# Mutating a nanobody against nitrate reductase

The starting design is a nanobody that rests its framework face and CDR3 loop against the strands of its target, a Hyphomicrobiales nitrate reductase (possibly a single domain of it). All structures and binding outcomes here are computer predictions, not measurements.

Starting nanobody: QLQLVESGGGLVQAGGSLRLSCTASGSYSMIGWFRQGPGKEREFVAYIEVDSGRIYYADSVKGRFTISRDNAKNTLYLQMNSLKSEDTAVYYCAAIDDEDDNGLVWGKGTRVTVSS

Target: MRFGLFGKGGPDKAQAAEQSGRIKALMREIAGLPEAAAMAVNEIICADPACPGTETVILVMNPGEKTRAFKLAMAMAEVTPEALREAVSGGA

Predicted structure:
């Protein structure tokens, strides 16, 4: 139990930050990213009630290269190494 | 080659509104807005998937910001209402080119400063 987890934005915000860190670590390993690579991981919310779901977007920003975007149709907590490998290899 | 040009940034008081524009010179499969505040990582704000028409927002802006397109002008808009000091950032238009799988093309950015 961590006091900071309960005092700064509630459990959901603290869990999202922890899951973001987990996903960045997995992505760096799976995609072989250098230490200089920057990443952003965000949960995104569809504005249409007809698509009720949380999805995850990962940006990989390598200096001097195009930023790459990867979208997974699942919340951060649901992201697995298998899902990340498929997103990276699919690139389609 | 897809190119993006943003406009509409400026100084605004907290509680105020601004409308950003992004004109695209080509086709894209997704287009949206990102921002980078001082000393912070670039973060997602809002985007539209062209094929589905689906619109997505970051939780921090949902209900305050509205993304929309004028297809005849190939222009993306971001209407920003109820602005807060934490919205201060350089706002970037970004799109995935139809010819690319997931590589983003970025505009040069437009600065929004929210003063209290």
């Amino acid at each position: 139990m961590r006091f900071g987890l309960f005092g700064k934005g509630g459990p959901d915000k603290a869990q999202a930050a922890e899951q973001s860190g987990r996903i960045k670590a997995l992505m760096r390993e799976i995609a072989g990213l250098p230490e200089a690579a920057a990443m952003a991981v965000n949960e995104i919310i569809c504005a249409d009630p007809a698509c009720p779901g949380t999805e995850t977007v990962i940006l990989v920003m390598n200096p001097g290269e195009k930023t790459r975007a990867f979208k997974l149709a699942m919340a951060m907590a649901e992201v697995t190494p298998e899902a990340l490998r498929e997103a990276v290899s699919g690139g389609a | 080659q897809l190119q993006l040009v943003e406009s509409g940034g400026g100084l605004v008081q907290a509680g105020g509104s601004l409308r950003l524009s992004c004109t695209a010179s080509g086709s894209y499969s997704m287009i949206g807005w990102f921002r980078q505040g001082p000393g912070k990582e670039r973060e997602f704000v809002a985007y539209i998937e062209v094929d589905s028409g689906r619109i997505y927002y970051a939780d921090s802006v949902k209900g305050r910001f509205t993304i929309s397109r004028d297809n005849a002008k190939n222009t993306l808009y971001l209407q920003m209402n109820s602005l807060k000091s934490e919205d201060t950032a350089v706002y970037y238009c970004a799109a995935i080119d139809d010819e690319d799988d997931n590589g983003l093309v970025w505009g040069k950015g437009t600065r929004v400063t929210v003063s209290s």

Numbering runs sequentially along each chain, not by an antibody scheme. Binder Ile55 and Tyr57 form backbone hydrogen bonds with target Ala47 and Ile45, while binder Phe44, Tyr47 and Tyr56 gather around target Ile44. In CDR3, Asn102 and Leu104 pair with the backbone of target Ala69 and Thr67. Salt bridges link binder Glu41 to target Lys24, binder Glu49 to target Lys71, and binder Asp100 to target Lys66 and Arg68.

All mutations are in the binder. Each mutant is compared with the parent sequence, the best design so far.

## Glu49→Trp and Asp101→Thr

What happens when two acidic side chains become neutral? The predicted effect is strongly negative. Glu49 forms a salt bridge with target Lys71, whereas Asp101 only grazes target Arg68. The mutant cannot be placed reliably, and the lost bridge is a plausible cause, though the mutations are not separated.

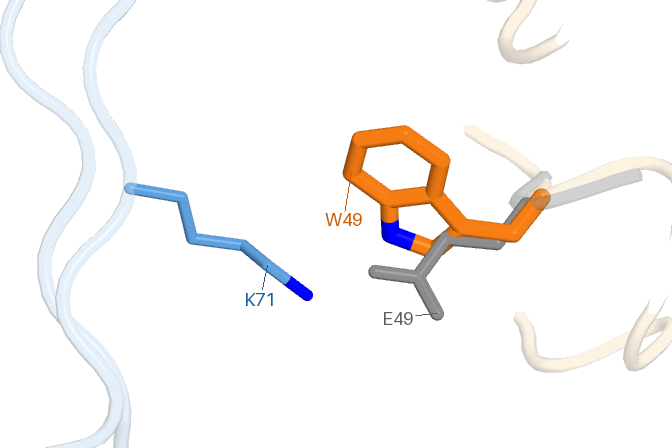
Glu49→Trp overlaid on the parent pose near target Lys71, with the old side chain gray, the new one orange and target residues blue. Only one of the repeated predictions is pictured each time, with dashes for its possible hydrogen bonds; only those that persist from model to model count as bonds in the text.

## Asp101→Ser

Does a small polar residue at 101 make a difference? It is predicted to be neutral, and the parent sequence stays. Light contact with target Arg68 gives way to light contact with target Gly91 and Ala92. Binder Ile55 loses its packing against target Ala47, and binder Asp100 its bridge to target Lys66, without evident cost.

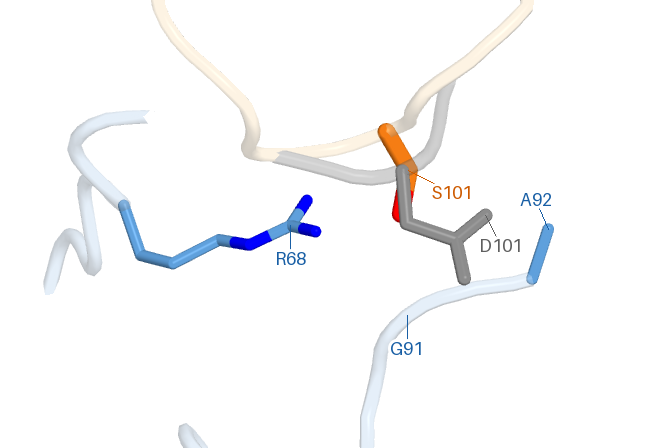
Asp101→Ser with target Arg68, Gly91 and Ala92.

## Tyr56→Lys and Gly103→Tyr

What if one tyrosine goes and another appears in CDR3? The pair is predicted to diminish binding. Tyr56 lies across target Ile44, Ile45, Cys46 and Glu55, while Gly103 skims target Lys66, Thr67 and Arg68. Lysine probably replaces the broad ring poorly, but with no dependable pose, either mutation could be responsible.

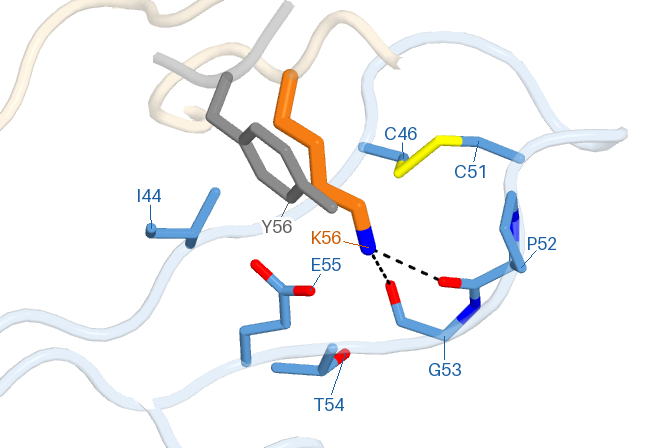
Tyr56→Lys near target Ile44, Cys46, Cys51 and Glu55.

## Tyr47→Arg and Glu49→Tyr

How do an arginine and a tyrosine fare at these neighboring sites? They are predicted to be highly deleterious. In the parent sequence, Tyr47 touches target Ile44 and Glu49 pairs with target Lys71. The mutant's placement is uncertain, but removing an acid and adding a positive charge near that lysine is likely unfavorable.

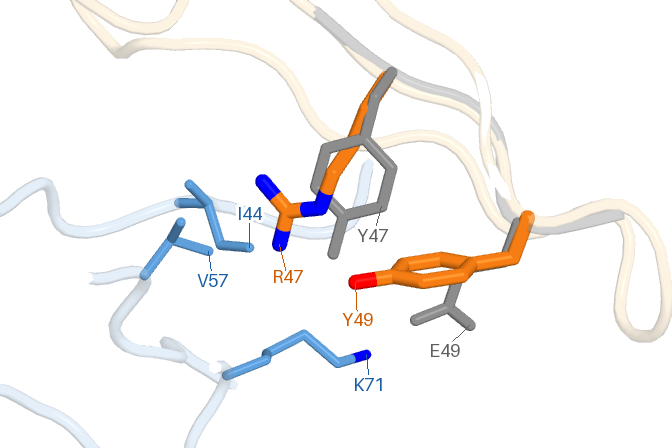
Tyr47→Arg and Glu49→Tyr overlaid on the parent pose, with target Ile44, Val57 and Lys71.

## Glu49→Tyr

And the tyrosine at 49 alone? This is predicted to diminish binding sharply, and no trustworthy pose emerges. Tyrosine can form hydrogen bonds, but lacks the charge for a salt bridge with target Lys71. Every mutant lacking Glu49 fares badly, suggesting that the site needs the charge, cannot fit an aromatic ring, or both.

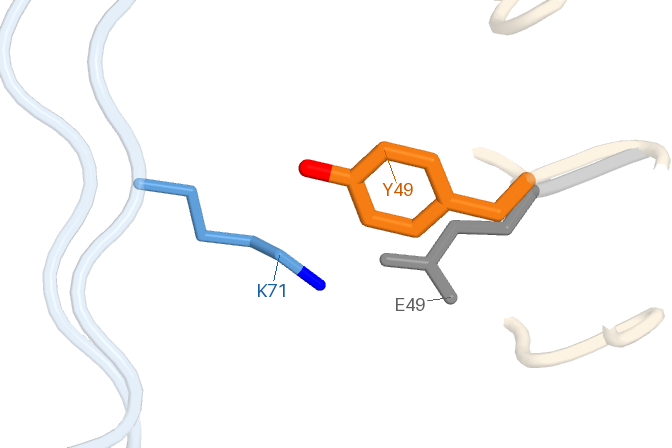
Glu49→Tyr overlaid on the parent pose beside target Lys71.

## Leu104→Arg

Can arginine stand in for the CDR3 leucine? The predicted effect is severely negative. Leu104 rests against target Thr67 and Ala69 and bonds to the backbone of the former. The mutant has no convincing pose, perhaps because a long, charged side chain is costly to bury here.

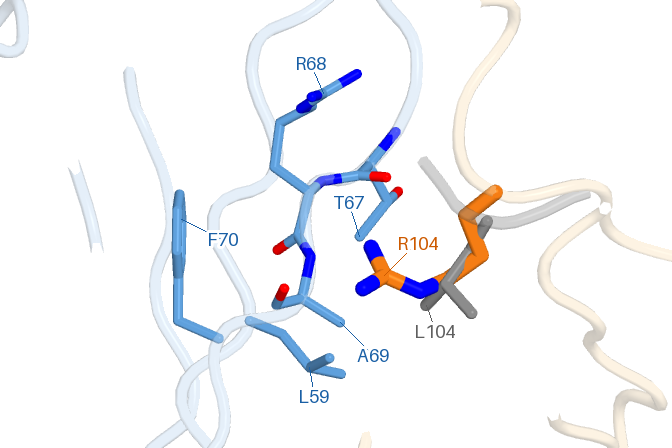
Leu104→Arg overlaid on the parent pose, with target Leu59, Thr67 and Ala69.

## Asp101→Gly and Asn102→Gln

What comes of a glycine next to a longer amide? The combination is predicted to be deleterious. Asp101 makes little contact, but Asn102 hydrogen bonds to target Arg68 and the backbone of target Ala69. Glutamine may overshoot that geometry, or glycine may loosen the loop; the uncertain pose cannot settle which.

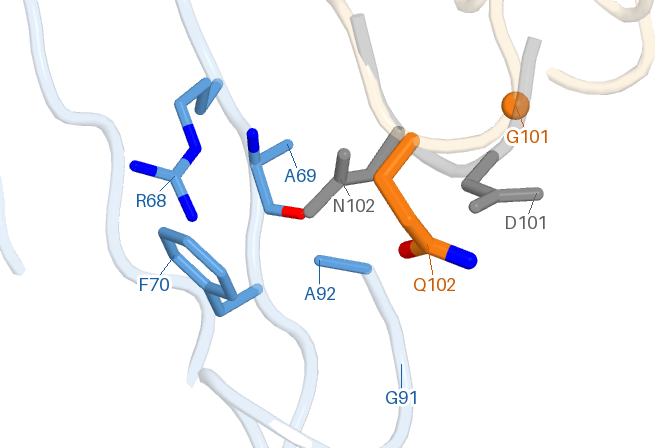
Asp101→Gly and Asn102→Gln with target Arg68, Ala69 and Phe70.

## Glu99→Ser and Asp101→Lys

Suppose CDR3 becomes less acidic? This is predicted to boost binding, and the mutant becomes the parent sequence. Position 99 has no lasting target contact before or after. Where Asp101 brushes target Arg68, Lys101 hydrogen bonds to the backbone of target Gly90, although binder Asn102 stops packing against target Ala69. The new bond may help, as may the loop's altered charge, so neither mutation takes sole credit.

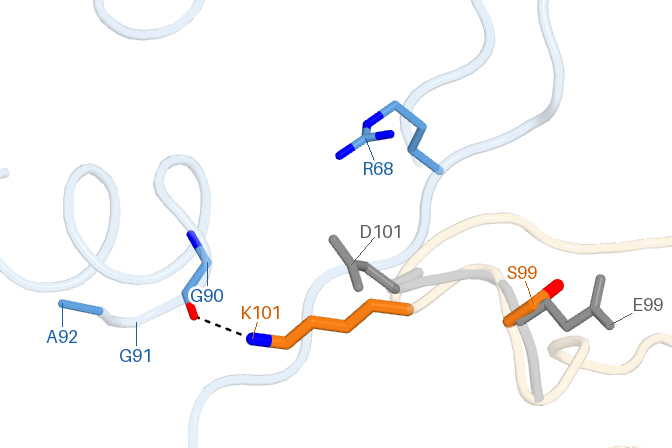
Glu99→Ser and Asp101→Lys with target Arg68, Gly90, Gly91 and Ala92.

## Ser29→Thr and Gly103→Val

What do two small, branched side chains bring? Their predicted effect is positive, and both are carried forward. Position 29, in CDR1, makes no stable contact either way. Gly103 scarcely reaches target Lys66 and Thr67, whereas Val103 settles against that lysine, which loses its bridge to binder Asp100. Added nonpolar contact is a reasonable explanation, though Thr29 could act indirectly.

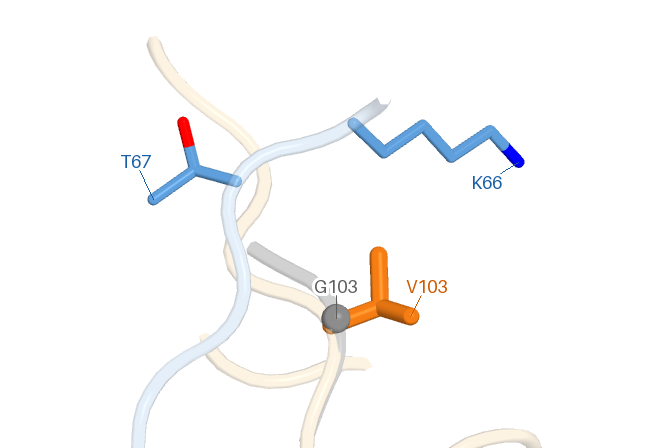
Gly103→Val with target Lys66 and Thr67.

## Tyr56→Glu

How does an acid do at 56? It is predicted to be very deleterious. Tyr56 covers target Ile44, Ile45 and Cys46 and now hydrogen bonds to target Glu55. No reliable complex is found, but glutamate would give up the ring and bring like charges together.

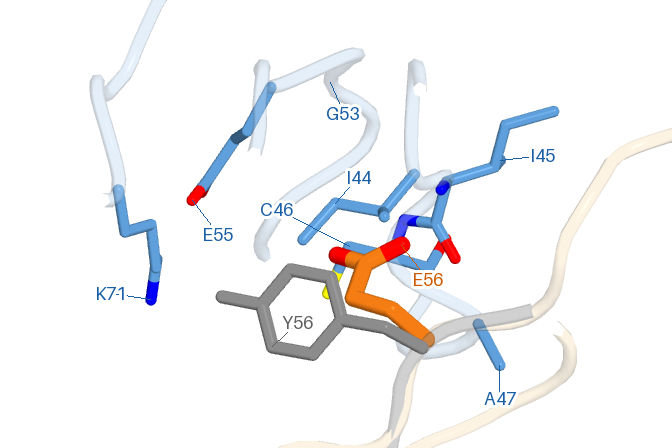
Tyr56→Glu overlaid on the parent pose, with target Ile44, Ile45, Cys46 and Glu55.

## Ile55→Trp and Asn102→Tyr

What follows from adding two aromatic side chains? They are predicted to diminish binding. Trp55 keeps isoleucine's contacts with target Ala47 and also reaches target Asp48. Tyr102 retains backbone pairing with target Ala69 and contact with target Phe70, and adds packing and hydrogen bonds at target Gly90 and Gly91. Asparagine's additional bond to the target Ala69 backbone disappears, which may matter, but the contacts do not clearly explain the result.

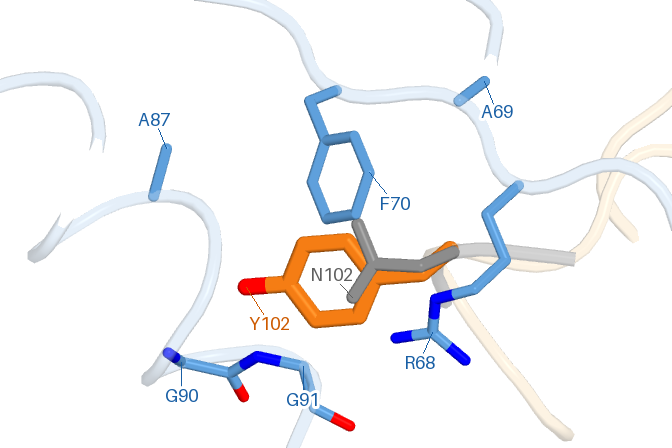
Asn102→Tyr with target Ala69, Phe70, Gly90 and Gly91.

## Asn102→Leu

Will a nonpolar residue of similar size serve at 102? A large negative effect is predicted, and the pose becomes uncertain. Asn102 touches target Phe70 and bonds to the backbone of target Ala69. Leucine's side chain cannot form hydrogen bonds, which suggests that the short amide matters beyond filling space.

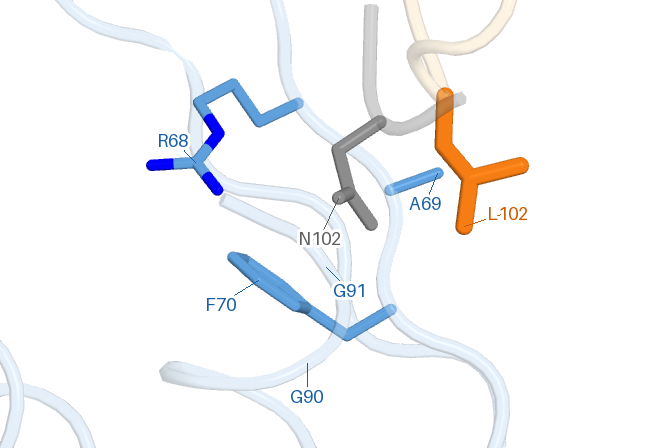
Asn102→Leu with target Arg68, Ala69 and Phe70.

## Tyr47→Val and Tyr56→Trp

What if one tyrosine shrinks and the other grows? The change is predicted to diminish binding greatly. Tyr47 touches target Ile44 and hydrogen bonds to target Lys71; Val47 does neither. Trp56 covers the same residues as Tyr56 but loses the bond to target Glu55. Either lost polar link could contribute.

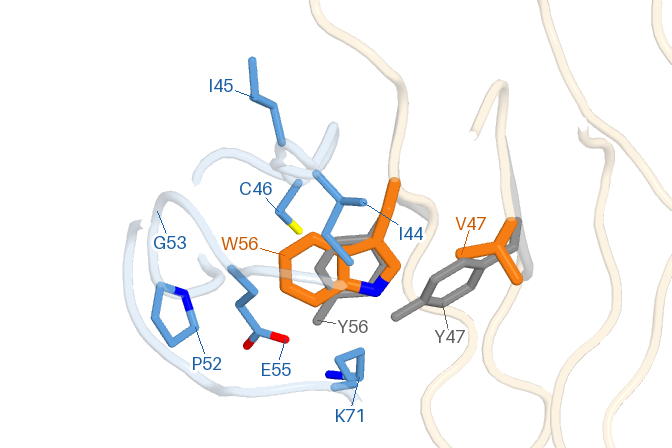
Tyr47→Val and Tyr56→Trp with target Ile44, Cys46, Glu55 and Lys71.

## Tyr47→Glu

How does an acid do at 47? It is predicted to be beneficial and joins the parent sequence. Glu47 gives up tyrosine's contact with target Ile44 and replaces its hydrogen bond to target Lys71 with a salt bridge, alongside that of binder Glu49. Engaging the lysine appears to count for more here than nonpolar contact.

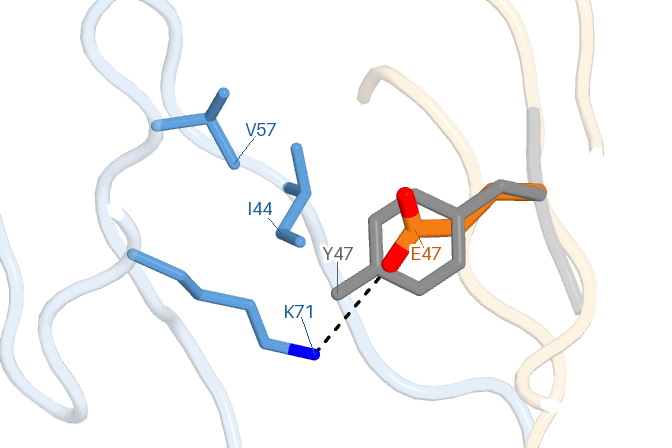
Tyr47→Glu with target Ile44, Val57 and Lys71.

## Leu104→Phe

Does a larger hydrophobic residue suit 104? The predicted effect is strongly negative. Leu104 now nestles against target Leu59 and Thr67. Phenylalanine keeps the former contact and the backbone bond, but shifts its packing from target Thr67 to Ala69. A flat ring may fit less well than a branched chain.

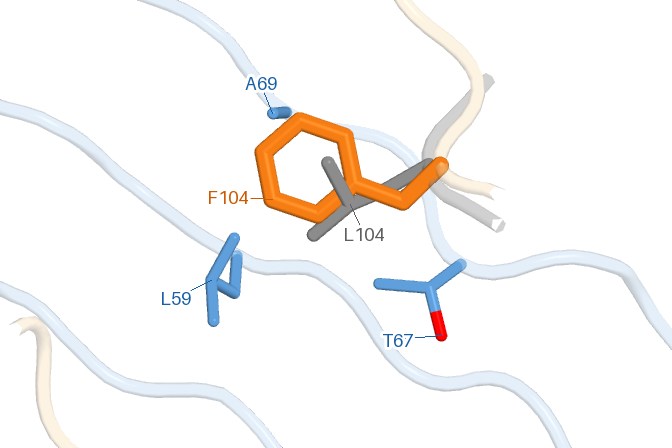
Leu104→Phe with target Leu59, Thr67 and Ala69.

## Leu104→Tyr

And if the ring carries a hydroxyl? Tyrosine is predicted to be highly deleterious too. It makes the same shift from target Thr67 to Ala69. In addition, target Lys71 loses its links to binder Glu49 and Tyr56, and binder Ile55 stops packing against target Ala47, suggesting that the bulk disturbs the wider interface.

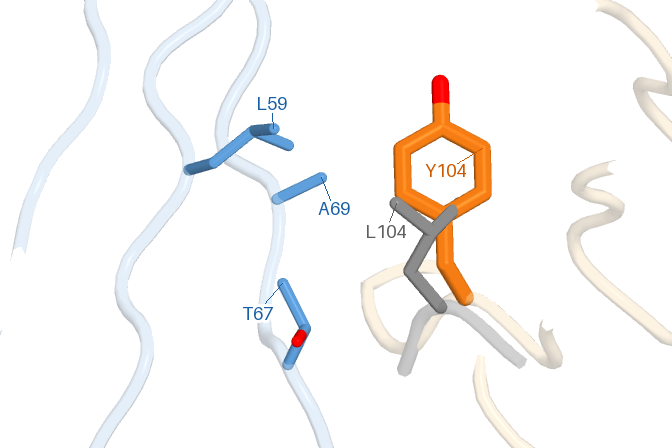
Leu104→Tyr with target Leu59, Thr67 and Ala69.

## The final design and the target's preferences

The best design carries Ser29→Thr, Tyr47→Glu, Glu99→Ser, Asp101→Lys and Gly103→Val. Together they are predicted to boost binding greatly over the start, with a confidently modelled interface.

Final nanobody: QLQLVESGGGLVQAGGSLRLSCTASGSYTMIGWFRQGPGKEREFVAEIEVDSGRIYYADSVKGRFTISRDNAKNTLYLQMNSLKSEDTAVYYCAAIDDSDKNVLVWGKGTRVTVSS

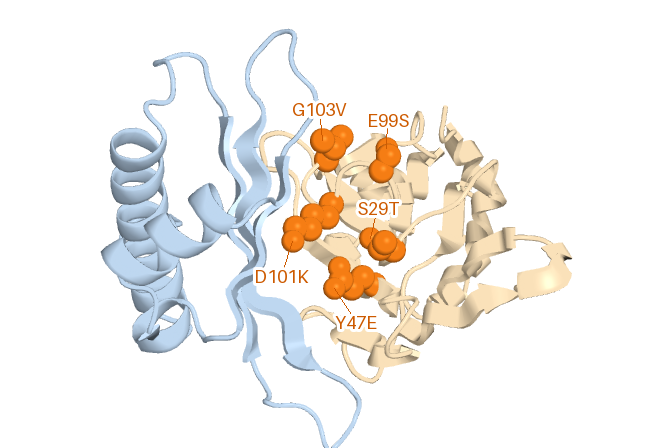
The final complex, with the target pale blue, the binder pale orange and side chains that differ from the start as orange spheres.

The predictions favor a binder that pairs its backbone with two stretches of the target: binder Ile55 and Tyr57 with target Ala47 and Ile45, and binder Asn102 and Leu104 with target Ala69 and Thr67. Binder Phe34, Phe44 and Trp106 add aromatic contact, though they are untested.

Among binder side chains, they favor glutamates at 47 and 49 facing target Lys71, tyrosine at 56 spanning target Ile44 and Glu55, asparagine's short amide at 102, and leucine at 104. Binder positions 101 and 103 offer more freedom, with lysine and valine each part of a beneficial pair.

The predictions argue against aromatic residues at 49, charges at 56, and rings or arginine at 104. They also caution against trading away a well-placed hydrogen bond simply to touch more of the target.